Shaping a minibinder against an enoyl-CoA hydratase/isomerase family protein

A cysteine, the only one in the site, lay in a loop just ahead of a short strand and near several helices. The target was an enoyl-CoA hydratase/isomerase family protein from Paraburkholderia strydomiana, possibly a single domain, and the binder had 78 residues. All structures and binding effects were predicted from modelled interfaces, not measured.

Target sequence: MFVGEPTPARACDIRIATRAARFALPETRWGILPGGGGTQRLGKIGGLGIAMKMILTGDEISADFALNCGLVTDLVDRRELENAALAIAGRIVKNGPLAVVSARQALLASFEVSMKQGLAKEAELQRNLLLTEDATEGVAAFAARRQPTYKGC

Starting binder: RRLRRRARIDDPDAAIDELAELALELLRERPGARVRVRVRLPDQVFRLVAIPPDIIILINEGPARPSDPPNEADIEID

Backbone model:
Amino acid sequence: MFVGEPTPARACDIRIATRAARFALPETRWGILPGGGGTQRLGKIGGLGIAMKMILTGDEISADFALNCGLVTDLVDRRELENAALAIAGRIVKNGPLAVVSARQALLASFEVSMKQGLAKEAELQRNLLLTEDATEGVAAFAARRQPTYKGC
Amino acid sequence: RRLRRRARIDDPDAAIDELAELALELLRERPGARVRVRVRLPDQVFRLVAIPPDIIILINEGPARPSDPPNEADIEID
Repeated sequence: MFVGEPTPARACDIRIATRAARFALPETRWGILPGGGGTQRLGKIGGLGIAMKMILTGDEISADFALNCGLVTDLVDRRELENAALAIAGRIVKNGPLAVVSARQALLASFEVSMKQGLAKEAELQRNLLLTEDATEGVAAFAARRQPTYKGC
Repeated sequence: RRLRRRARIDDPDAAIDELAELALELLRERPGARVRVRVRLPDQVFRLVAIPPDIIILINEGPARPSDPPNEADIEID
């Protein structure tokens, strides 16, 4: 039997699942440890206690449990998978592309640097964004209660 | 134009990471495209959706279905 691996090996940004999905990292049952970043990312995503339990036992967790611990952000019916993914994508793509890049960089940095270094990185990214044409457009659109039109510069 | 490609998965344990990186590389080569990957492993099917600039949505579709052989991925770019 396989169980749906929690796919935290790559730092995928957003994870959604069907209710039929199951998650496990069972490698210790076979004398080896989870590869591909499983021991490094699962605890940061779903909490250290959950990661210890899943990895050390190899036990499977349900989709509902994965939602409750934050391993996935959404559960949808199989028929709705593509629409759900495209809806999330659409809400991201409407935003300022430079702001999205910068926010993602700041979020990822928070897992690898000290709080002080992370806040310094965030402030630098913000200062750079405030110099862009898109930042000016965003403020203008907000003040005018209209949708912004971003150019990525 | 729509591009479709099938790839074999040599290492199922690394497949998601390798295919996510490939999807982002393809997206960077064609900004404005949508890159979607459907990954068939022996027990599970996953989907990756790459979004500008470097975002991956991972979808666990659940148990594998009989259709094509396992250990393959379908890559679509449009």

The starting binder could not be placed reliably on the target. Each mutant was made from, and compared with, the best design so far.

Under p.Ile59Val, predicted binding was better, and the substitution was kept. The binder now had a defined position, with Val59, in its fourth strand, against target Ile16 and Leu81. Valine keeps isoleucine's strand-friendly branching with one carbon fewer, and may have fitted this hydrophobic patch more easily.

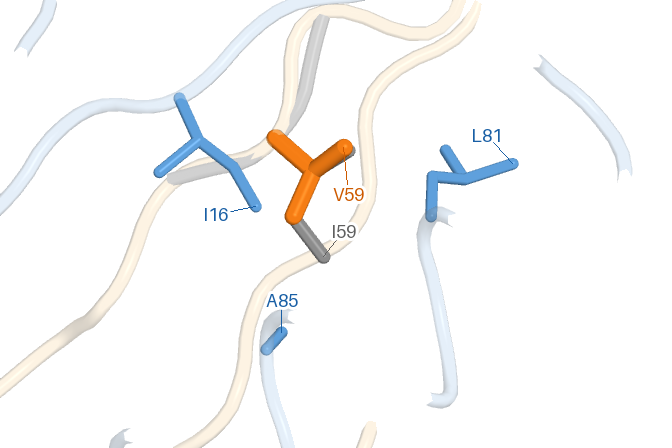
The p.Ile59Val substitution (old side chain gray, new orange) beside target Ile16, Leu81 and Ala85 (blue). Each close-up shows one of several predicted models, with close polar atoms joined by dashes; only those that persist from model to model count as bonds in the text.

The mutant p.Asp17Leu/p.Glu21Met likely disfavored complex formation and was discarded. In the binder's first helix, Asp17 had hydrogen-bonded to the backbone of target Ala9, and Glu21 had formed a salt bridge with target Arg10. Hydrophobic side chains can do neither, which may explain why the placement became uncertain.

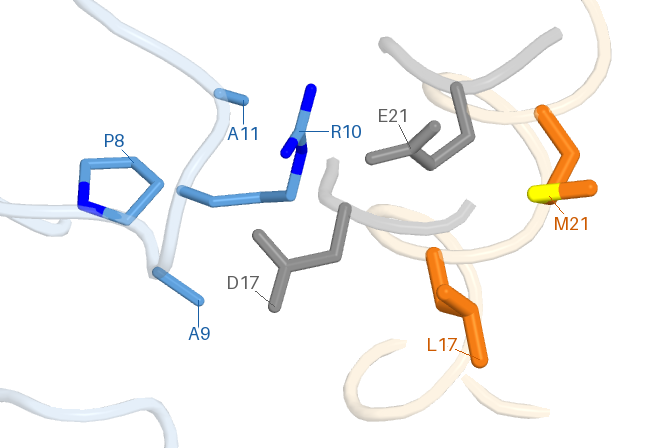
The p.Asp17Leu/p.Glu21Met mutant laid onto the earlier pose, near target Ala9 and Arg10.

When p.Gln44Phe/p.Ile55Val/p.Pro63Arg was assessed, it underperformed the best design so far in the model. Binder Gln44 had rested on target Val3 and Gly4, Ile55 on target Asp13 and Arg104, and Pro63 on target Phe2. No reliable complex remained, and the three effects could not be separated.

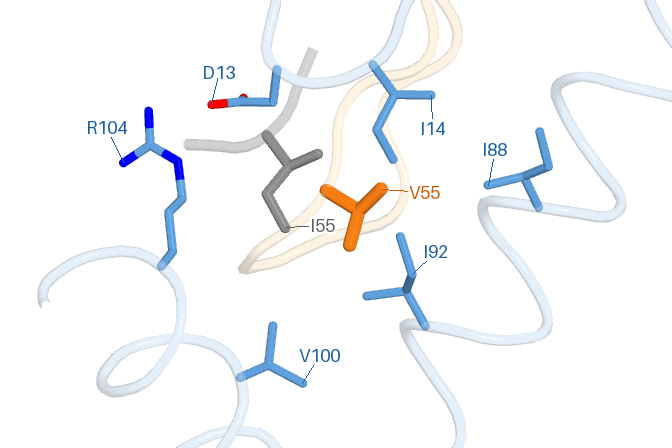
The p.Ile55Val substitution laid onto the earlier pose, near target Asp13, Ile92 and Arg104.

For p.Ile55Met/p.Glu61Lys, the model expected binding to fall sharply. Glu61, in the binder's fourth strand, had made a salt bridge with target Arg78 and lain against target Leu81. Lysine would turn that attraction into repulsion, a plausible reason for the loss of a defined complex, although the flexible Met55 may have contributed.

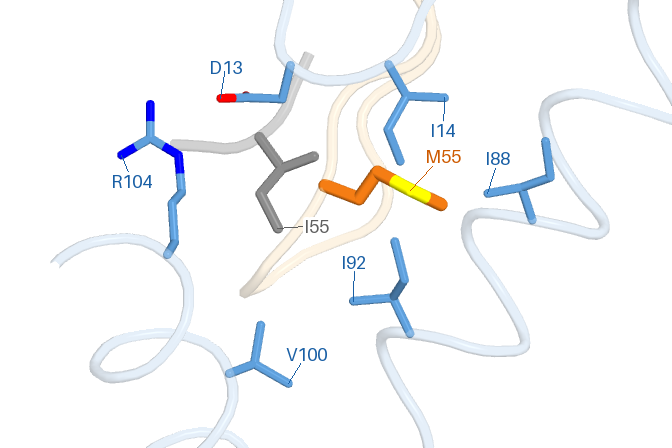
The p.Ile55Met substitution laid onto the earlier pose, near target Asp13, Ile92 and Arg104.

Per the model, binding after p.Arg36His/p.Arg47Asn/p.Ile55Leu moved downward. Both arginines, on the binder's second and third strands, had paired with target Glu82. Their shorter, largely neutral replacements probably could not do so, while Leu55 altered the branching beside target Asp13 and Arg104. The placement was again doubtful.

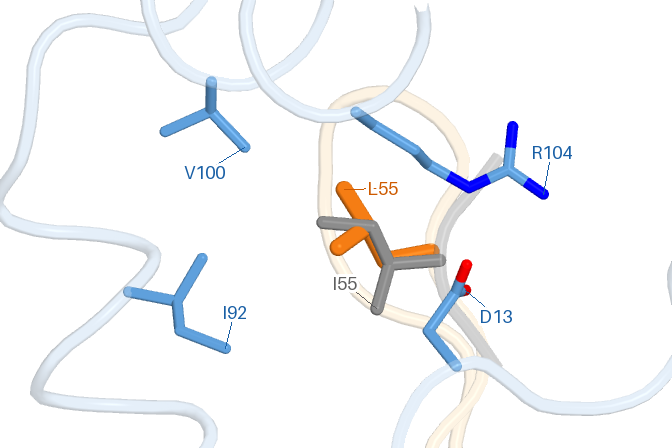
The p.Ile55Leu substitution near target Asp13, Ile92, Val100 and Arg104.

Under p.Asp54Gly, computed binding was better, and this mutant became the best design so far. Asp54, in the fourth strand, had only grazed target Asp13 and Arg104, and glycine just brushed Asp13. Nearby, binder Pro53 gained contact with target Pro97, and binder Ile55 with target Ile92. Removing a charge or freeing the backbone may have let these neighbors settle against the target's helices.

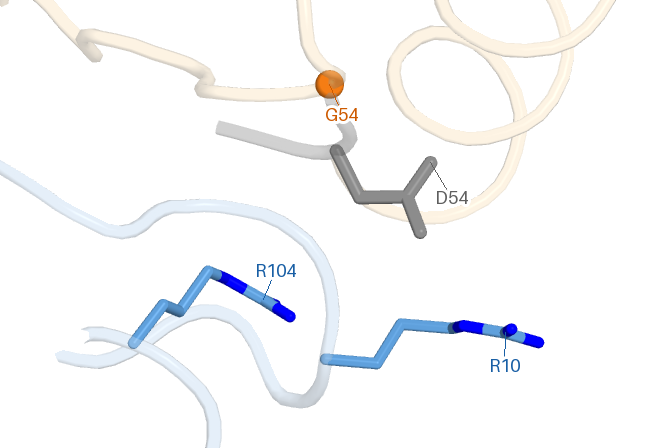
The p.Asp54Gly substitution with target Arg10 and Arg104.

The substitution p.Phe46Tyr likely disfavored complex formation. Phe46, in the binder's third strand, had leaned on target Val3, whereas tyrosine only skimmed target Gly4 and Glu5. Binder Asp43 also left Val3. The added hydroxyl apparently found no partner to repay those losses.

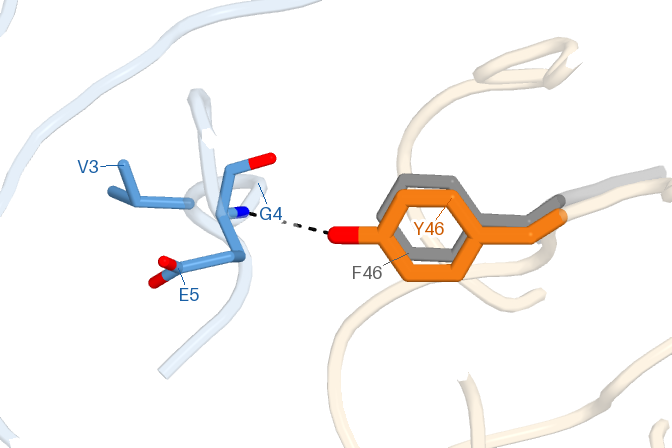
The p.Phe46Tyr substitution near target Val3, Gly4 and Glu5.

On assessment, p.Ile16Pro/p.Ile51Leu was predicted to underperform the best design so far. Binder Leu51 retained isoleucine's contacts with target Ala89, Ile92 and Val93, but binder Pro16 lost the contact with target Pro8. Proline also disrupts helices, making it the likelier cause, though it was not tested alone.

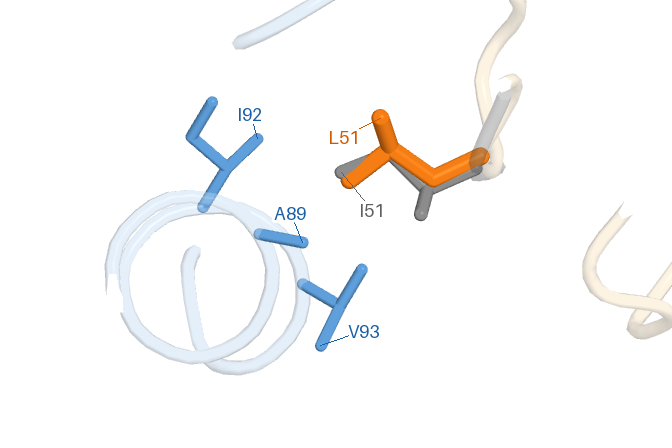
The p.Ile51Leu substitution against target Ala89, Ile92 and Val93.

For p.Pro12Tyr/p.Pro63Leu/p.Arg65Ala, binding was expected to fall steeply. Binder Pro12 had hardly reached target Met1, Pro63 had sat on target Ala20, and Arg65 had faced the like charge of target Arg78. Despite removing that repulsion, the mutant could not be positioned reliably. The prolines may have been supporting the binder's shape.

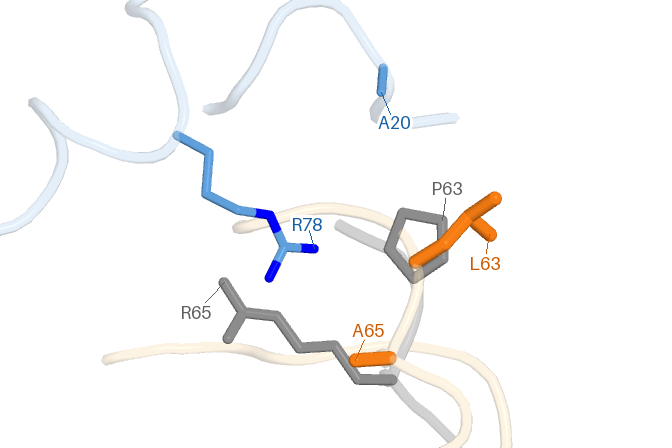
The p.Pro63Leu/p.Arg65Ala substitutions near target Ala20 and Arg78.

After p.Ile16Asn, modelled binding moved downward. The binder's side chain traded target Pro8 for Pro6 and Ala11, and neighboring Asp17 lost its hydrogen bond to target Ala9. Asparagine is polar and a poor helix former, so it may have unsettled this part of the first helix.

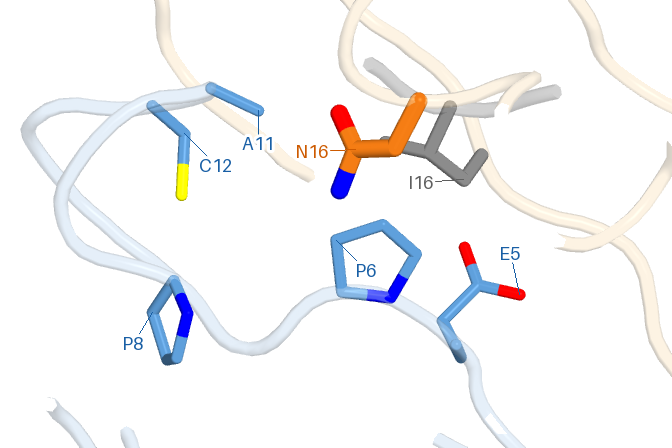
The p.Ile16Asn substitution near target Pro6, Pro8 and Ala11.

Under p.Arg1His/p.Pro42Gly/p.Ile56Val, predicted binding was better, and all three substitutions were carried forward. Binder position 1 stayed clear of the target, and loop position 42 remained marginal. Val56 kept the backbone hydrogen bonds to target Asp13 and Ile14 and the contact with target Cys12, and added target Ala11. Binder Asp17 gained a salt bridge with target Arg41, although binder Asp13 and Arg38 drew near like charges. No single substitution could be credited.

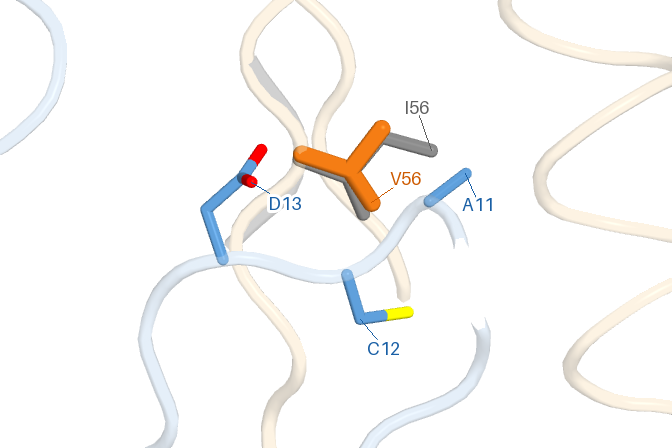
The p.Ile56Val substitution beside target Ala11, Cys12 and Asp13.

The mutant p.Asp17Tyr/p.Arg38Tyr/p.Ile55His likely disfavored complex formation strongly. It removed the repulsion between binder Arg38 and target Arg78, but also the charge with which binder Asp17 had held target Arg41. It further put a polar ring where Ile55 had met target Ile92 and Val100. Either of these last two changes could explain why no dependable complex emerged.

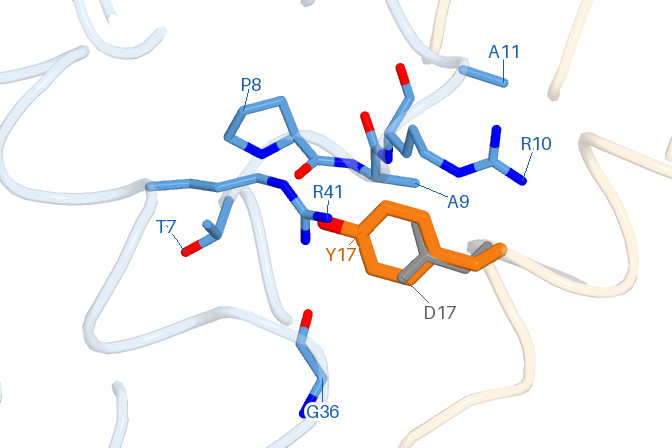
The p.Asp17Tyr substitution laid onto the earlier pose, near target Ala9, Arg10 and Arg41.

Assessed next, p.Asp13Tyr/p.Asn60Gln underperformed the best design so far in the prediction. Binder Tyr13 replaced a repulsion with a hydrogen bond to target Glu27. Gln60 kept the backbone pairing with target Ile16 and Thr18 and added a hydrogen bond to the backbone of target Arg22. Binder Asp17 and Gln44 lost packing on target Ala9 and Arg22, respectively, but the contacts did not clearly explain the decline.

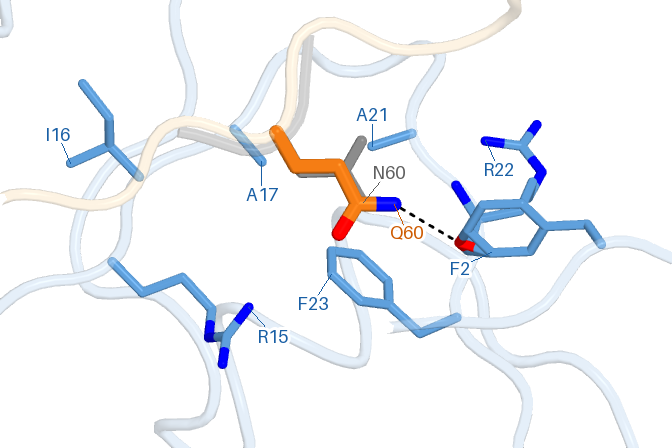
The p.Asn60Gln substitution near target Ile16, Ala17, Ala21, Arg22 and Phe23.

For p.Phe46Tyr, now in the newer background, the model expected binding to hold, and it was not adopted. Binder Phe46 had lain on target Glu5, and tyrosine again skimmed target Gly4 and Glu5. Perhaps it cost less this time because there was no packing on target Val3 left to lose.

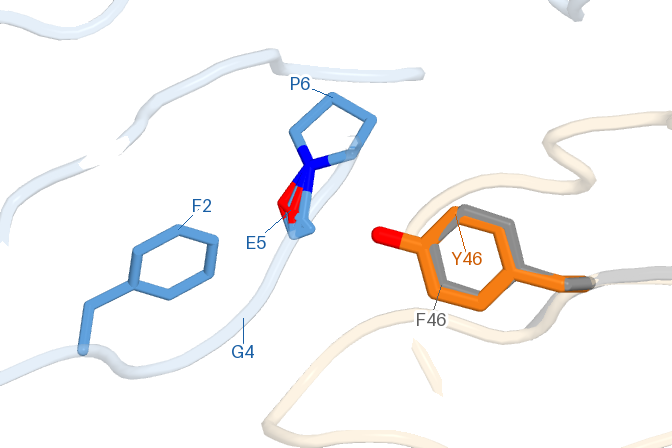
The p.Phe46Tyr substitution near target Phe2, Gly4, Glu5 and Pro6.

Per the model, binding after p.Pro52Arg moved far downward. Binder Pro52 had made only light contact with target Val93, yet its replacement left the placement unresolved. Proline may have shaped the loop between the third and fourth strands, and a long, charged side chain would suit this hydrophobic surface poorly.

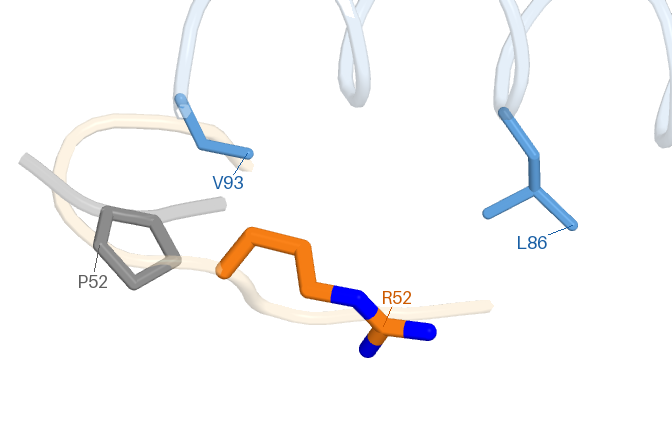
The p.Pro52Arg substitution near target Leu86 and Val93.

Under p.Asp17Ser/p.Asp43Asn/p.Arg65Leu, predicted binding was much worse, with no trustworthy complex. Binder Asp43 had been peripheral, near target Met1 and Phe2, and Arg65 had been close to target Arg78. Serine could not reproduce the salt bridge from binder Asp17 to target Arg41, a plausible but unisolated cause.

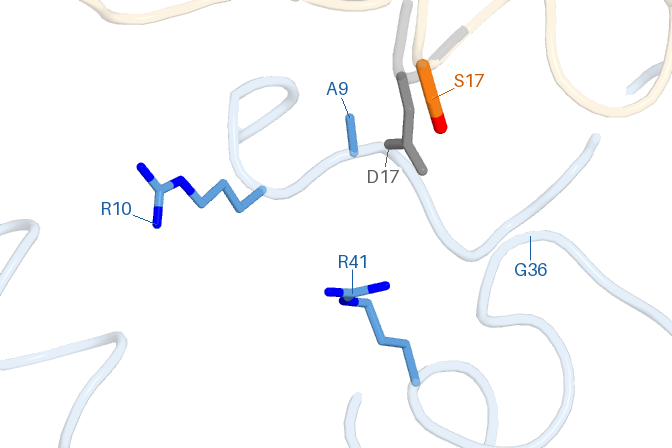
The p.Asp17Ser substitution near target Ala9, Arg10 and Arg41.

The mutant p.Phe46Tyr/p.Val49Tyr likely favored complex formation, and both substitutions were kept. In the binder's third strand, Val49 had scarcely reached target Ala85 and Leu86, whereas the larger Tyr49 packed against target Glu82 and Ala85. Tyr46 made no lasting contact. Since p.Phe46Tyr alone had been neutral in this background, the gain probably involved Tyr49.

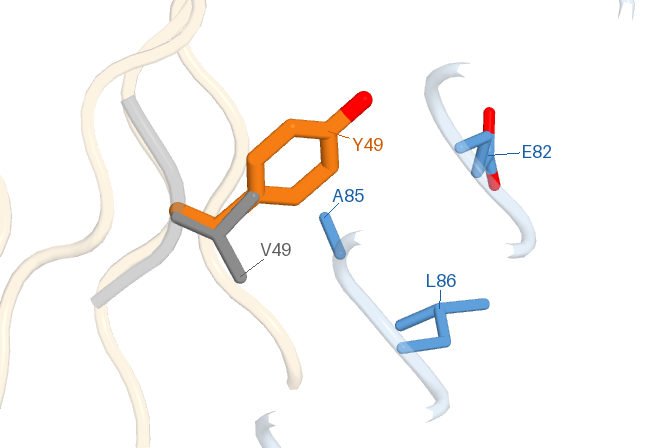
The p.Val49Tyr substitution against target Glu82, Ala85 and Leu86.

Upon assessment, p.Arg34Thr/p.Tyr49Val was predicted to perform like the best design so far and was not adopted. Binder loop position 34 lost its faint contact with target Leu86, and Val49 gave up the packing on target Glu82 and Ala85. Meanwhile, binder Ile51 regained target Val93 and binder Ala20 met target Ala11. These shifts may have compensated, so Tyr49 did not appear indispensable.

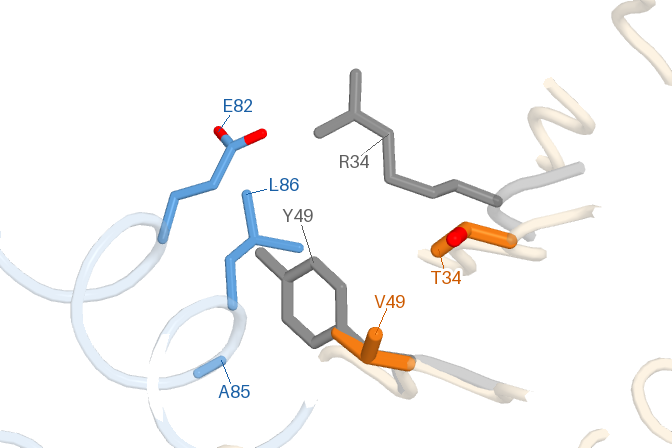
The p.Arg34Thr/p.Tyr49Val substitutions near target Glu82, Ala85 and Leu86.

The best design overall was p.Arg1His/p.Pro42Gly/p.Phe46Tyr/p.Val49Tyr/p.Asp54Gly/p.Ile56Val/p.Ile59Val. It was predicted to bind far better than the start, through a confidently modelled interface.

Final binder: HRLRRRARIDDPDAAIDELAELALELLRERPGARVRVRVRLGDQVYRLYAIPPGIVILVNEGPARPSDPPNEADIEID

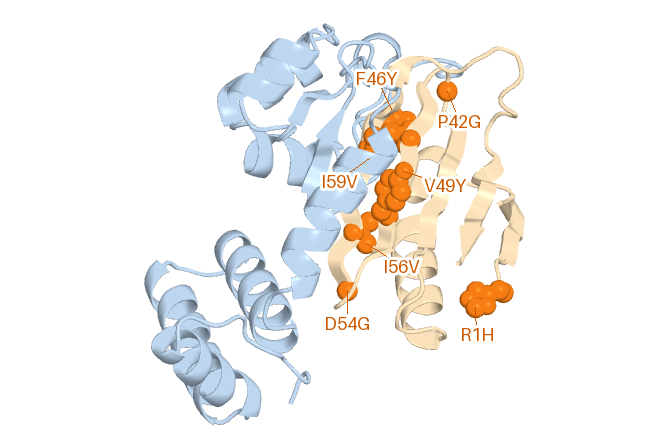
The final complex, with the target pale blue, the binder pale orange and side chains that differ from the start as orange spheres.

The predictions favored a binder whose fourth strand paired, through the backbone of positions 56, 58 and 60, with target Asp13 to Thr18. Branched hydrophobic side chains suited that strand: Ile55 against target Ile92 and Val100, Val56 and Leu58 against Cys12, Ile57 against Ile14 and Ile88, and Val59 against Ile16 and Leu81. Binder Ile51, Pro52 and Pro53 covered the target surface from Ala89 to Val101, with glycine preferred to aspartate at binder position 54 and tyrosine a useful option at 49.

Around this core, the predictions favored complementary charges: binder Asp17 for target Arg41, binder Glu61 for target Arg78, and binder Arg36 for target Glu82. Mutants that removed these charges or replaced binder Ile55 all fared worse, although each carried other substitutions too. The model also argued against arginine at binder position 52 and helix-weakening residues at 16, and relieving a repulsion never sufficed when established contacts were disturbed along with it.